Researcher: The target is a dinitrogenase iron-molybdenum cofactor biosynthesis protein from Synergistota, possibly one domain of it.

Target sequence: MKIAIASEGQTLESPVAERFGRCPFFLIVEEEGTLLEAISNDATKASHGAGGMAVQTIAAHGVSALIAPRLGPNATMALKASGIRAFESSGQSCKEALEDFKKGSLKEIPLN

Starting nanobody, numbered sequentially: EVQLVESGGGLVQAGGSLRLSCVASGIIISDSAMAWYRQPPGNERDWVATIFDDFIAYADSVKGRFTVSRDNAKNTLYLQMNSLEPEDTATYYCWDARNKIWGQGTLVTVSS

Computed backbone of the complex, before any changes:
Amino acid sequence: MKIAIASEGQTLESPVAERFGRCPFFLIVEEEGTLLEAISNDATKASHGAGGMAVQTIAAHGVSALIAPRLGPNATMALKASGIRAFESSGQSCKEALEDFKKGSLKEIPLN
Amino acid sequence: EVQLVESGGGLVQAGGSLRLSCVASGIIISDSAMAWYRQPPGNERDWVATIFDDFIAYADSVKGRFTVSRDNAKNTLYLQMNSLEPEDTATYYCWDARNKIWGQGTLVTVSS
């Protein structure tokens, strides 16, 4: 299973991003905690539709789960359509968020 | 109106096995990230295992001895506990990460 983390930087020590759609990077990790790739988020430049573009980016990397802050309605719809489950994190490092994800202590975001 | 009810706890000798059940009502268990936690006497709750979709993770202290599983038709989460040790003595709780709901707990006592 691959997991995407919305990140302010390129390493697991980086903070989880403040916003999903315009976060600078997505960290692609394996469930064991190995960082596979830090990808730049082209949606940061979008005038609108950034949430949907961001989801297309992570879906193209074959992720099954997303760790992110609160999501907007466009991101929520795109995640549901892509079959990607979402878990809320903010105010911590990506490494800490990944550990909380493994423990089931992050709230799962409903994709209604 | 969401309820999680654990059962299957009891007294067992070291080296023995137990299977815990957590029956969910008011939710569909396959729609939530589910976890087992345990609270040893006089201590805080510790994470044991997490399951959702194909993702399964265990705490190091139980890896290889415990198995989490679910039966979607019965809306039930299971914890198979093998090779039990006295340090496994605790109240075991199931946890729904989506709804932030705890079960009432089931006591497991492992005697030497």
């Amino acid at each position: 299973m691959k997991i995407a983390i919305a990140s302010e930087g390129q390493t697991l020590e980086s903070p989880v991003a403040e916003r999903f759609g315009r976060c600078p990077f997505f960290l692609i990790v394996e469930e064991e905690g190995t960082l596979l790739e830090a990808i730049s988020n082209d949606a940061t430049k979008a005038s609108h539709g950034a949430g949907g573009m961001a989801v297309q980016t992570i879906a193209a990397h074959g992720v099954s789960a997303l760790i992110a802050p609160r999501l907007g309605p466009n991101a929520t719809m795109a995640l549901k359509a892509s079959g990607i489950r979402a878990f809320e994190s903010s105010g911590q490092s990506c490494k800490e968020a990944l550990e909380d994800f493994k423990k089931g202590s992050l709230k799962e975001i409903p994709l209604n | 109106e969401v309820q999680l009810v654990e059962s299957g706890g009891g007294l067992v000798q070291a080296g023995g096995s137990l299977r815990l059940s957590c029956v969910a009502s008011g939710i569909i268990i396959s729609d939530s990230a589910m976890a087992w936690y345990r609270q040893p006497p006089g201590n805080e709750r510790d994470w044991v295992a997490t399951i959702f979709d194909d993702f399964i993770a265990y705490a190091d202290s139980v890896k290889g001895r415990f198995t989490v599983s679910r039966d979607n038709a019965k809306n039930t989460l299971y914890l198979q506990m093998n090779s039990l040790e006295p340090e496994d003595t605790a109240t075991y709780y199931c946890w729904d990460a989506r709804n932030k709901i705890w079960g009432q707990g089931t006591l497991v006592t492992v005697s030497s």

Modeller: All structures and binding outcomes here are computed, not measured.

Researcher: Is K100->R, in the binder's CDR3, predicted to reduce affinity for the target?

Modeller: No, it raises predicted affinity, and this variant becomes the parent. Both side chains lie against the target's K107. Arginine keeps the charge and offers a broader, flatter tip, but the unchanged contact leaves the gain unexplained.

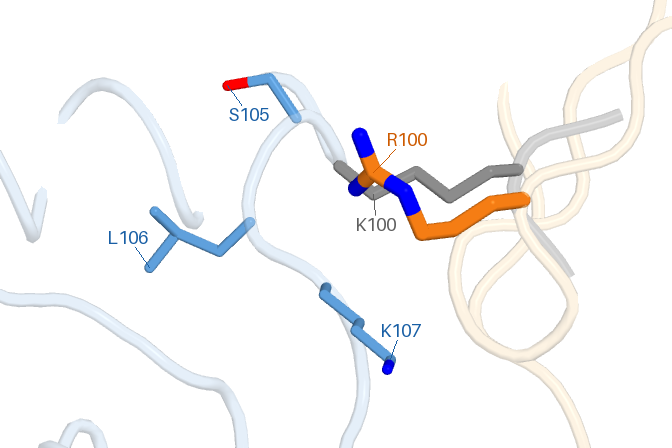
K100->R near target S105, L106 and K107, with the old side chain gray, the new one orange and target residues blue. Throughout, dashed lines are the polar contacts of just the one model drawn; the text goes by what most predictions agree on, which may be fewer bonds.

Researcher: Is R100->E better, worse or the same as the parent for predicted binding?

Modeller: About the same, so R100 stays. The binder adopts a different pose, in which glutamate forms a salt bridge with the target's K80 instead of touching K107. This compares two binding arrangements as well as two charges.

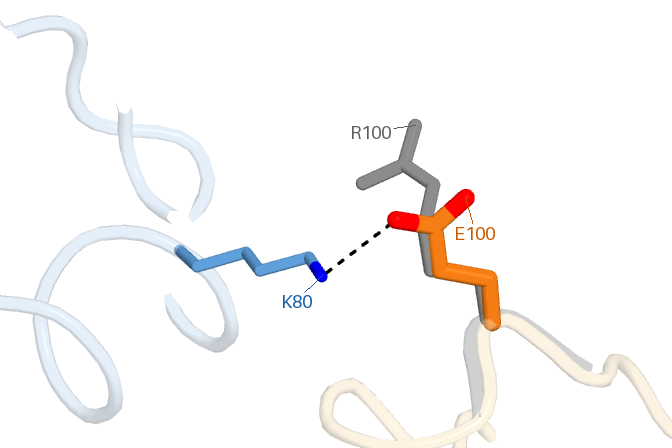
R100->E near target K80, with the old binder laid onto the new pose.

Researcher: Will A57->F, in CDR2, let the binder engage more strongly in the model?

Modeller: Yes, predicted binding strengthens, and the mutation is kept. Alanine only grazes the target's K102, whereas the ring reaches E31, F101 and K102, probably covering exposed nonpolar surface. Other contacts shift too: the binder's F55 gains target I3 and S64, while its A33 loses F87 and a backbone hydrogen bond to E108.

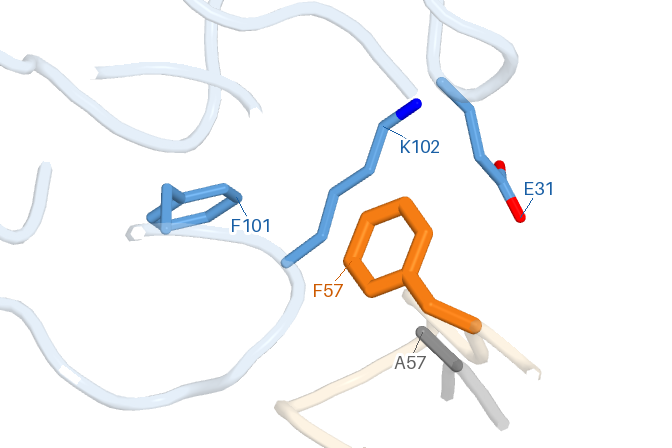
A57->F beside target E31, F101 and K102.

Researcher: Does F57->I lower the predicted affinity?

Modeller: No, it stays about level, and F57 remains. Isoleucine still touches the target's E31 and K102 but misses F101, while the binder's F52 picks up target M1 and A65. A substantial hydrophobic side chain seems sufficient here, even without a ring.

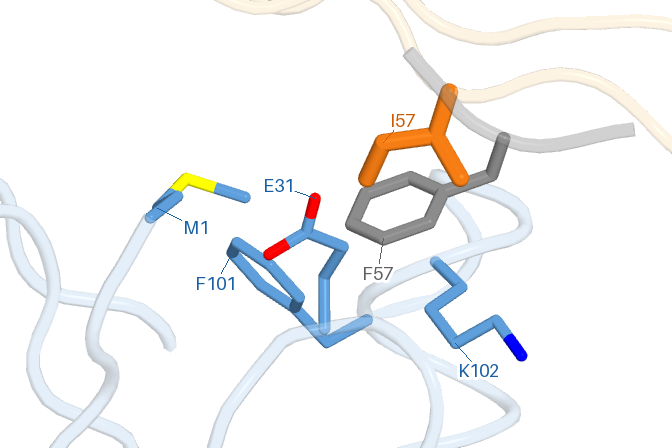
F57->I with target M1, E31, F101 and K102.

Researcher: How does D54->E, also in CDR2, compare with the parent?

Modeller: Predicted binding is about the same, so D54 stays. Both acids rest against the target's M1, and the extra methylene finds no new partner.

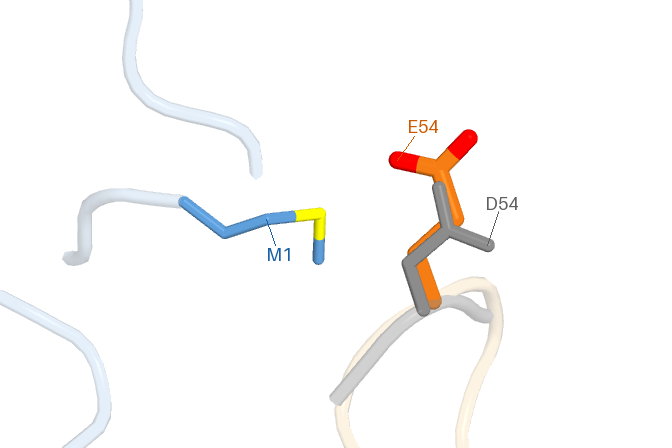
D54->E next to target M1.

Researcher: Is F57->G expected to strengthen the binder's hold?

Modeller: No, the predicted hold is far weaker, and F57 is retained. Glycine has no lasting contact where the ring meets the target's E31, F101 and K102. Losing that packing probably matters, and glycine may also loosen the backbone.

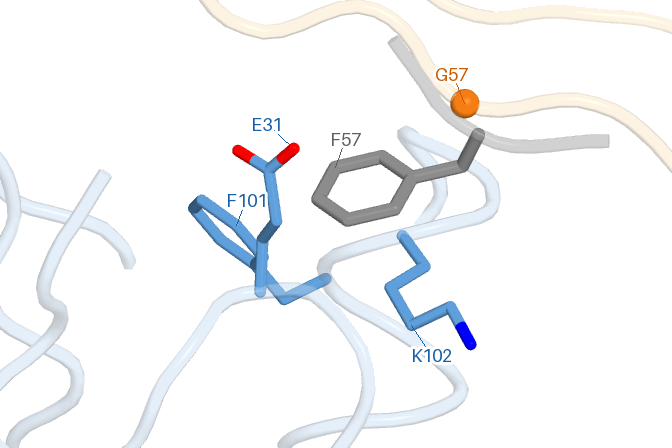
F57->G beside target E31, F101 and K102.

Researcher: Does F55->Y, in CDR2, cost any predicted affinity?

Modeller: No, predicted affinity rises, giving a new parent. Phenylalanine touches the target's M1, I3, E31, S64 and A65, while tyrosine keeps M1 and hydrogen-bonds to S64. The binder's A33 also regains target F87 and E108, and its F52 regains M1. The hydroxyl may suit this partly polar spot, or the gain may come from the neighbours resettling.

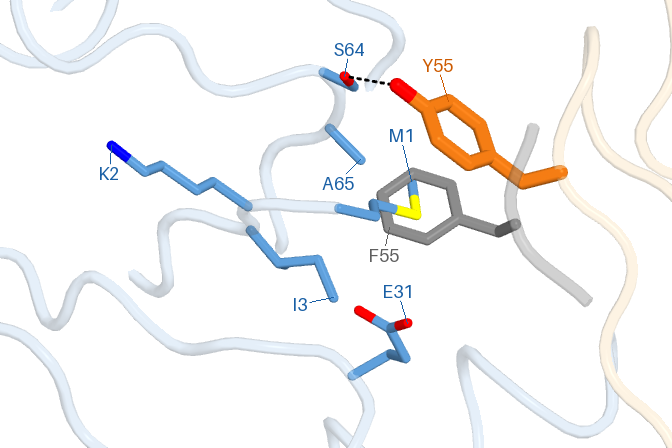
F55->Y among target M1, I3, E31, S64 and A65.

Researcher: Is T50->W, in CDR2, predicted to bind better, worse or the same?

Modeller: Far worse, so T50 stays. Threonine hydrogen-bonds to the backbone of the target's K102, near the end of a helix. With tryptophan the model cannot place the binder reliably, which suggests that a bulky ring disrupts this close approach.

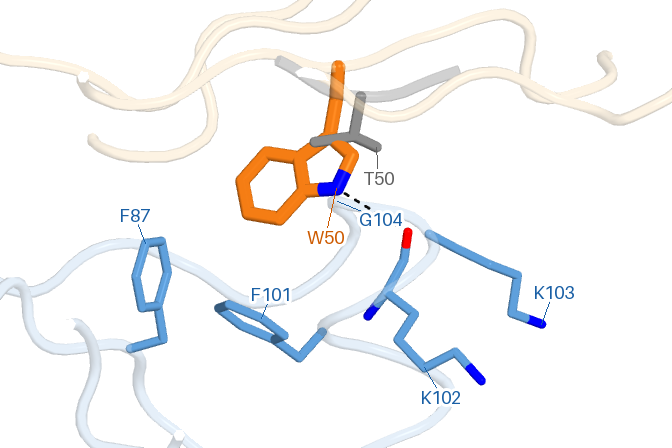
T50->W near target F87 and F101 to G104.

Researcher: Will T50->Y make the modelled interaction stronger?

Modeller: No, it is predicted to be far weaker and is dropped. Again no trustworthy pose emerges. Tyrosine has a hydroxyl, but presumably carries it too far out to replace threonine's bond to target K102.

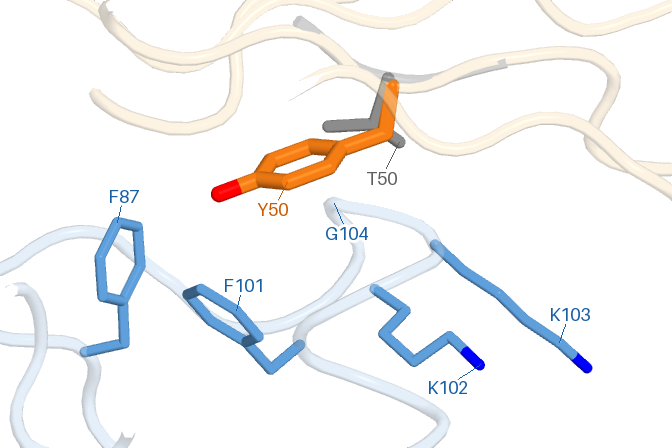
T50->Y laid onto the earlier design's pose, near target F87 and F101 to G104.

Researcher: Does T50->V reduce the computed affinity?

Modeller: Yes, computed affinity falls sharply, with no dependable pose, and the parent stands. Valine is nearly threonine's size but has a methyl in place of the hydroxyl, so bulk alone cannot explain these losses. The position appears to need a short side chain that can hydrogen-bond to the target's backbone.

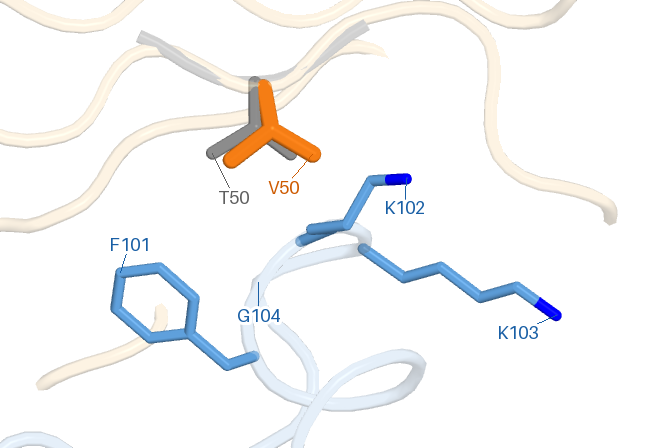
T50->V laid onto the earlier design's pose, near target F101 to G104.

Researcher: With Y55 now in the parent, is F57->G better, worse or the same?

Modeller: Far worse in the prediction, so F57 stays. Its contacts with the target's M1, E31, F101 and K102 disappear. The binder's Y55 picks up target E31 and its R98 reaches P110, but these apparently cannot compensate.

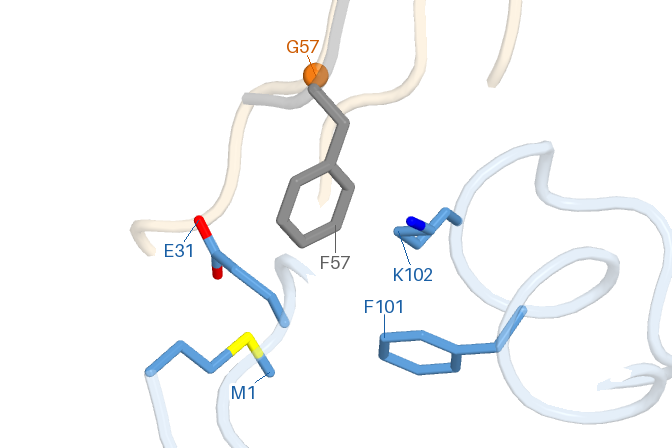
F57->G beside target M1, E31, F101 and K102.

Researcher: Will A33->M, in CDR1, tighten predicted binding?

Modeller: Yes, predicted binding is far stronger, and M33 is carried forward. Alanine touches the target's F87 and makes a backbone hydrogen bond to E108. Methionine gives up that bond but spans F87, F101 and G104. Its flexible, nonpolar chain probably fills space between the target's aromatic rings. That seems to outweigh losses in CDR3 too, where A97 loses its backbone bond to target E108 and R100 leaves K107.

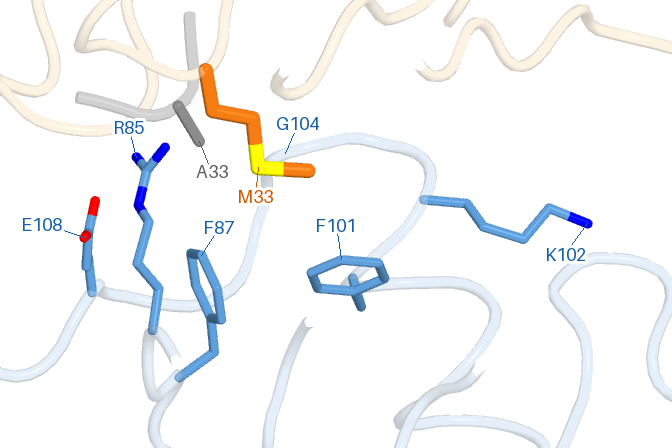
A33->M with target F87, F101, G104 and E108.

Researcher: Is the binder's D31->G, in CDR1, expected to lower affinity?

Modeller: No, expected affinity hardly changes, and D31 stays. This position hydrogen-bonds to the target's R85 through its backbone, which glycine does too, so the acidic side chain appears dispensable.

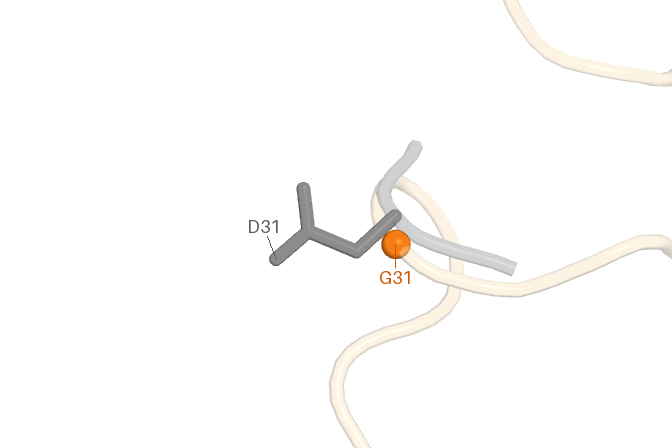
D31->G, with no target residue close enough to be drawn.

Researcher: Where does R98->I, in CDR3, stand against the parent?

Modeller: About level in predicted binding, so R98 remains. Arginine forms a salt bridge with the target's E108 but sits near the positive R85. Isoleucine removes both attraction and repulsion, and rests against F87 and E108. Elsewhere, the binder's D53 loses its salt bridge to target R85, while its K63 gains one to target E32. These changes may roughly cancel.

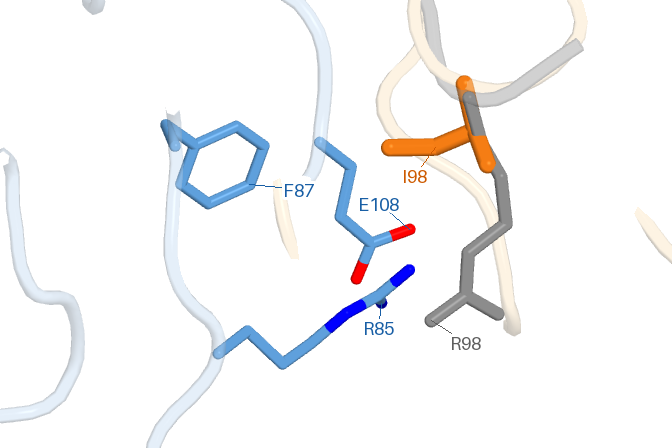
R98->I among target R85, F87 and E108.

Researcher: Will Y55->K give stronger engagement in the model?

Modeller: No, predicted strength is about equal, and Y55 is kept. In this parent, tyrosine touches only the target's M1 and no longer bonds to S64. Lysine's long hydrocarbon stem can plausibly supply the same packing.

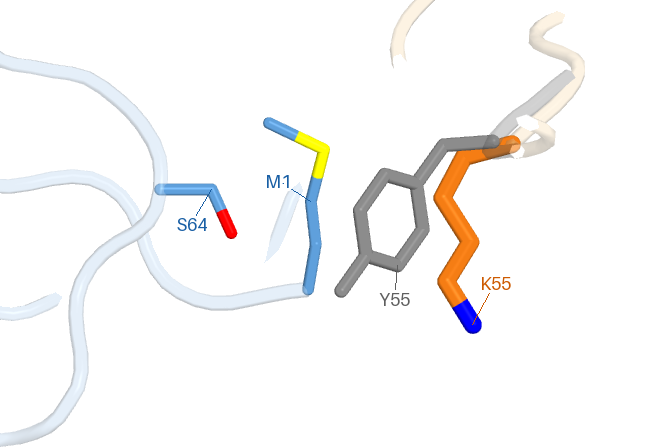
Y55->K near target M1 and S64.

Researcher: Does Y55->D reduce predicted affinity?

Modeller: Yes, predicted affinity drops, so the parent is unchanged. Aspartate still touches the target's M1 but brings a negative charge close to the target's E31. Since lysine is tolerated, repulsion is a likelier cause than loss of the ring.

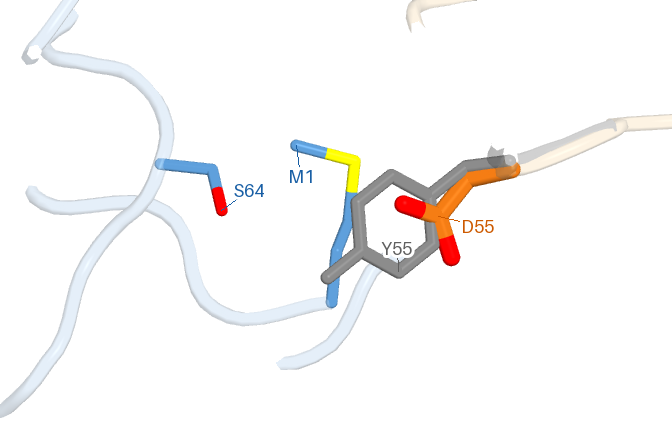
Y55->D near target M1 and S64.

Researcher: Is F52->Y, in CDR2, better, worse or the same for modelled binding?

Modeller: About the same, and F52 stays. Either ring nestles among the target's M1, A65, R85, F87 and F101. Tyrosine adds a hydrogen bond to the backbone of target S64, and the binder's Y55 bonds to that serine again. The new bonds may only repay the cost of removing polar groups from water.

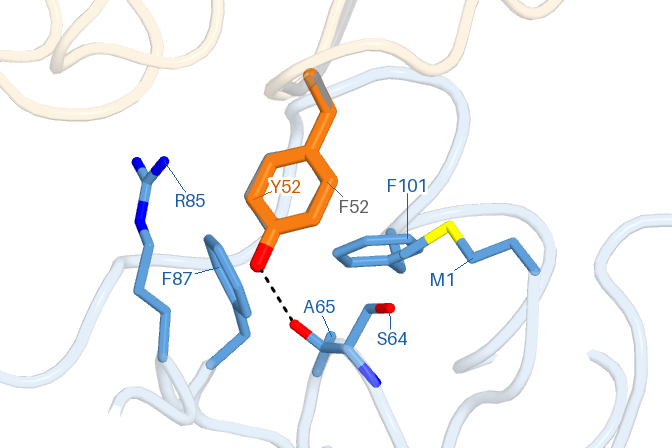
F52->Y among target M1, S64, A65, R85, F87 and F101.

Researcher: Will the binder's D31->A strengthen the predicted interaction?

Modeller: No, the prediction is about level, so D31 remains. The backbone hydrogen bond to the target's R85 gives way to a glancing contact, suggesting that even this bond contributes little.

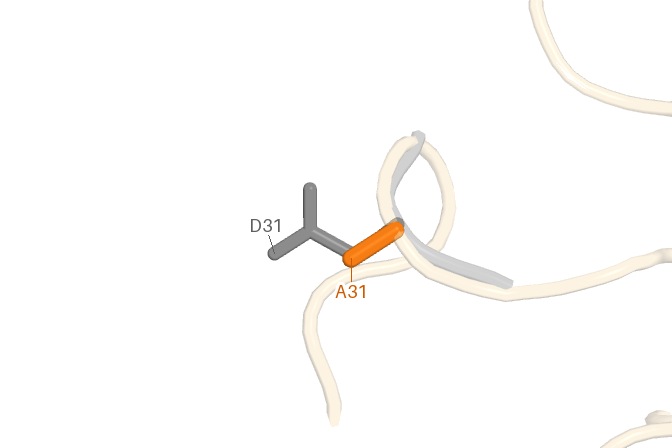
D31->A, with no target residue close enough to be drawn.

Researcher: Does the binder's D31->W lower computed affinity?

Modeller: No, computed affinity is much the same, and the mutation is not kept. Tryptophan only brushes the target's R85. With both tiny and bulky residues tolerated, this side chain probably faces solvent.

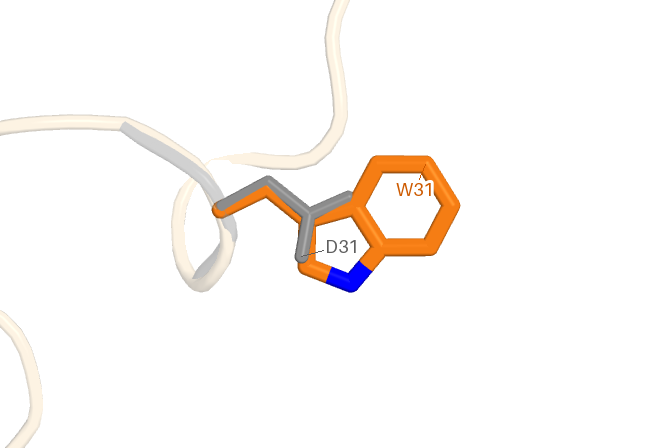
D31->W, with no target residue close enough to be drawn.

Researcher: Which design is best overall?

Modeller: The one combining K100->R, A57->F, F55->Y and A33->M. It is predicted to bind far better than the starting nanobody, with a confidently modelled interface.

Final sequence: EVQLVESGGGLVQAGGSLRLSCVASGIIISDSMMAWYRQPPGNERDWVATIFDDYIFYADSVKGRFTVSRDNAKNTLYLQMNSLEPEDTATYYCWDARNRIWGQGTLVTVSS

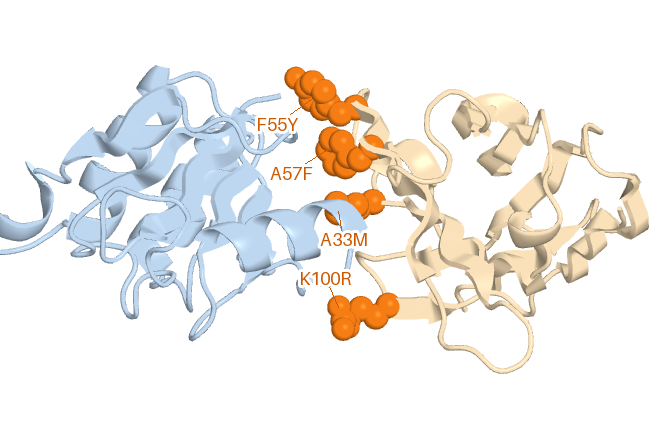
The whole final complex, with the target pale blue, the binder pale orange and side chains that differ from the start as orange spheres.

Researcher: What does this target want from a binder?

Modeller: The predictions favor nonpolar packing around the target's F87 and F101, alongside hydrogen bonds to the backbone from K102 to G104. On the binder, that means methionine over alanine at 33, an aromatic ring such as phenylalanine or tyrosine at 52, and a sizeable hydrophobic residue at 57. They strongly favor threonine at 50, with its short reach to target K102. The binder's Y37 and W95 add bonds to that backbone stretch, W47 lies against target K102 and K103, and D53 pairs with target R85, though no step tests these positions.

Tyrosine or lysine suits binder position 55, and arginine is favored over lysine at 100, where it ends up bonding to the backbone of target S105. Positions 31, 54 and 98 tolerate the replacements tried. The changes to avoid, by these predictions, are glycine at 57, a large ring or loss of the hydroxyl at 50, and a negative charge at 55 beside the target's E31.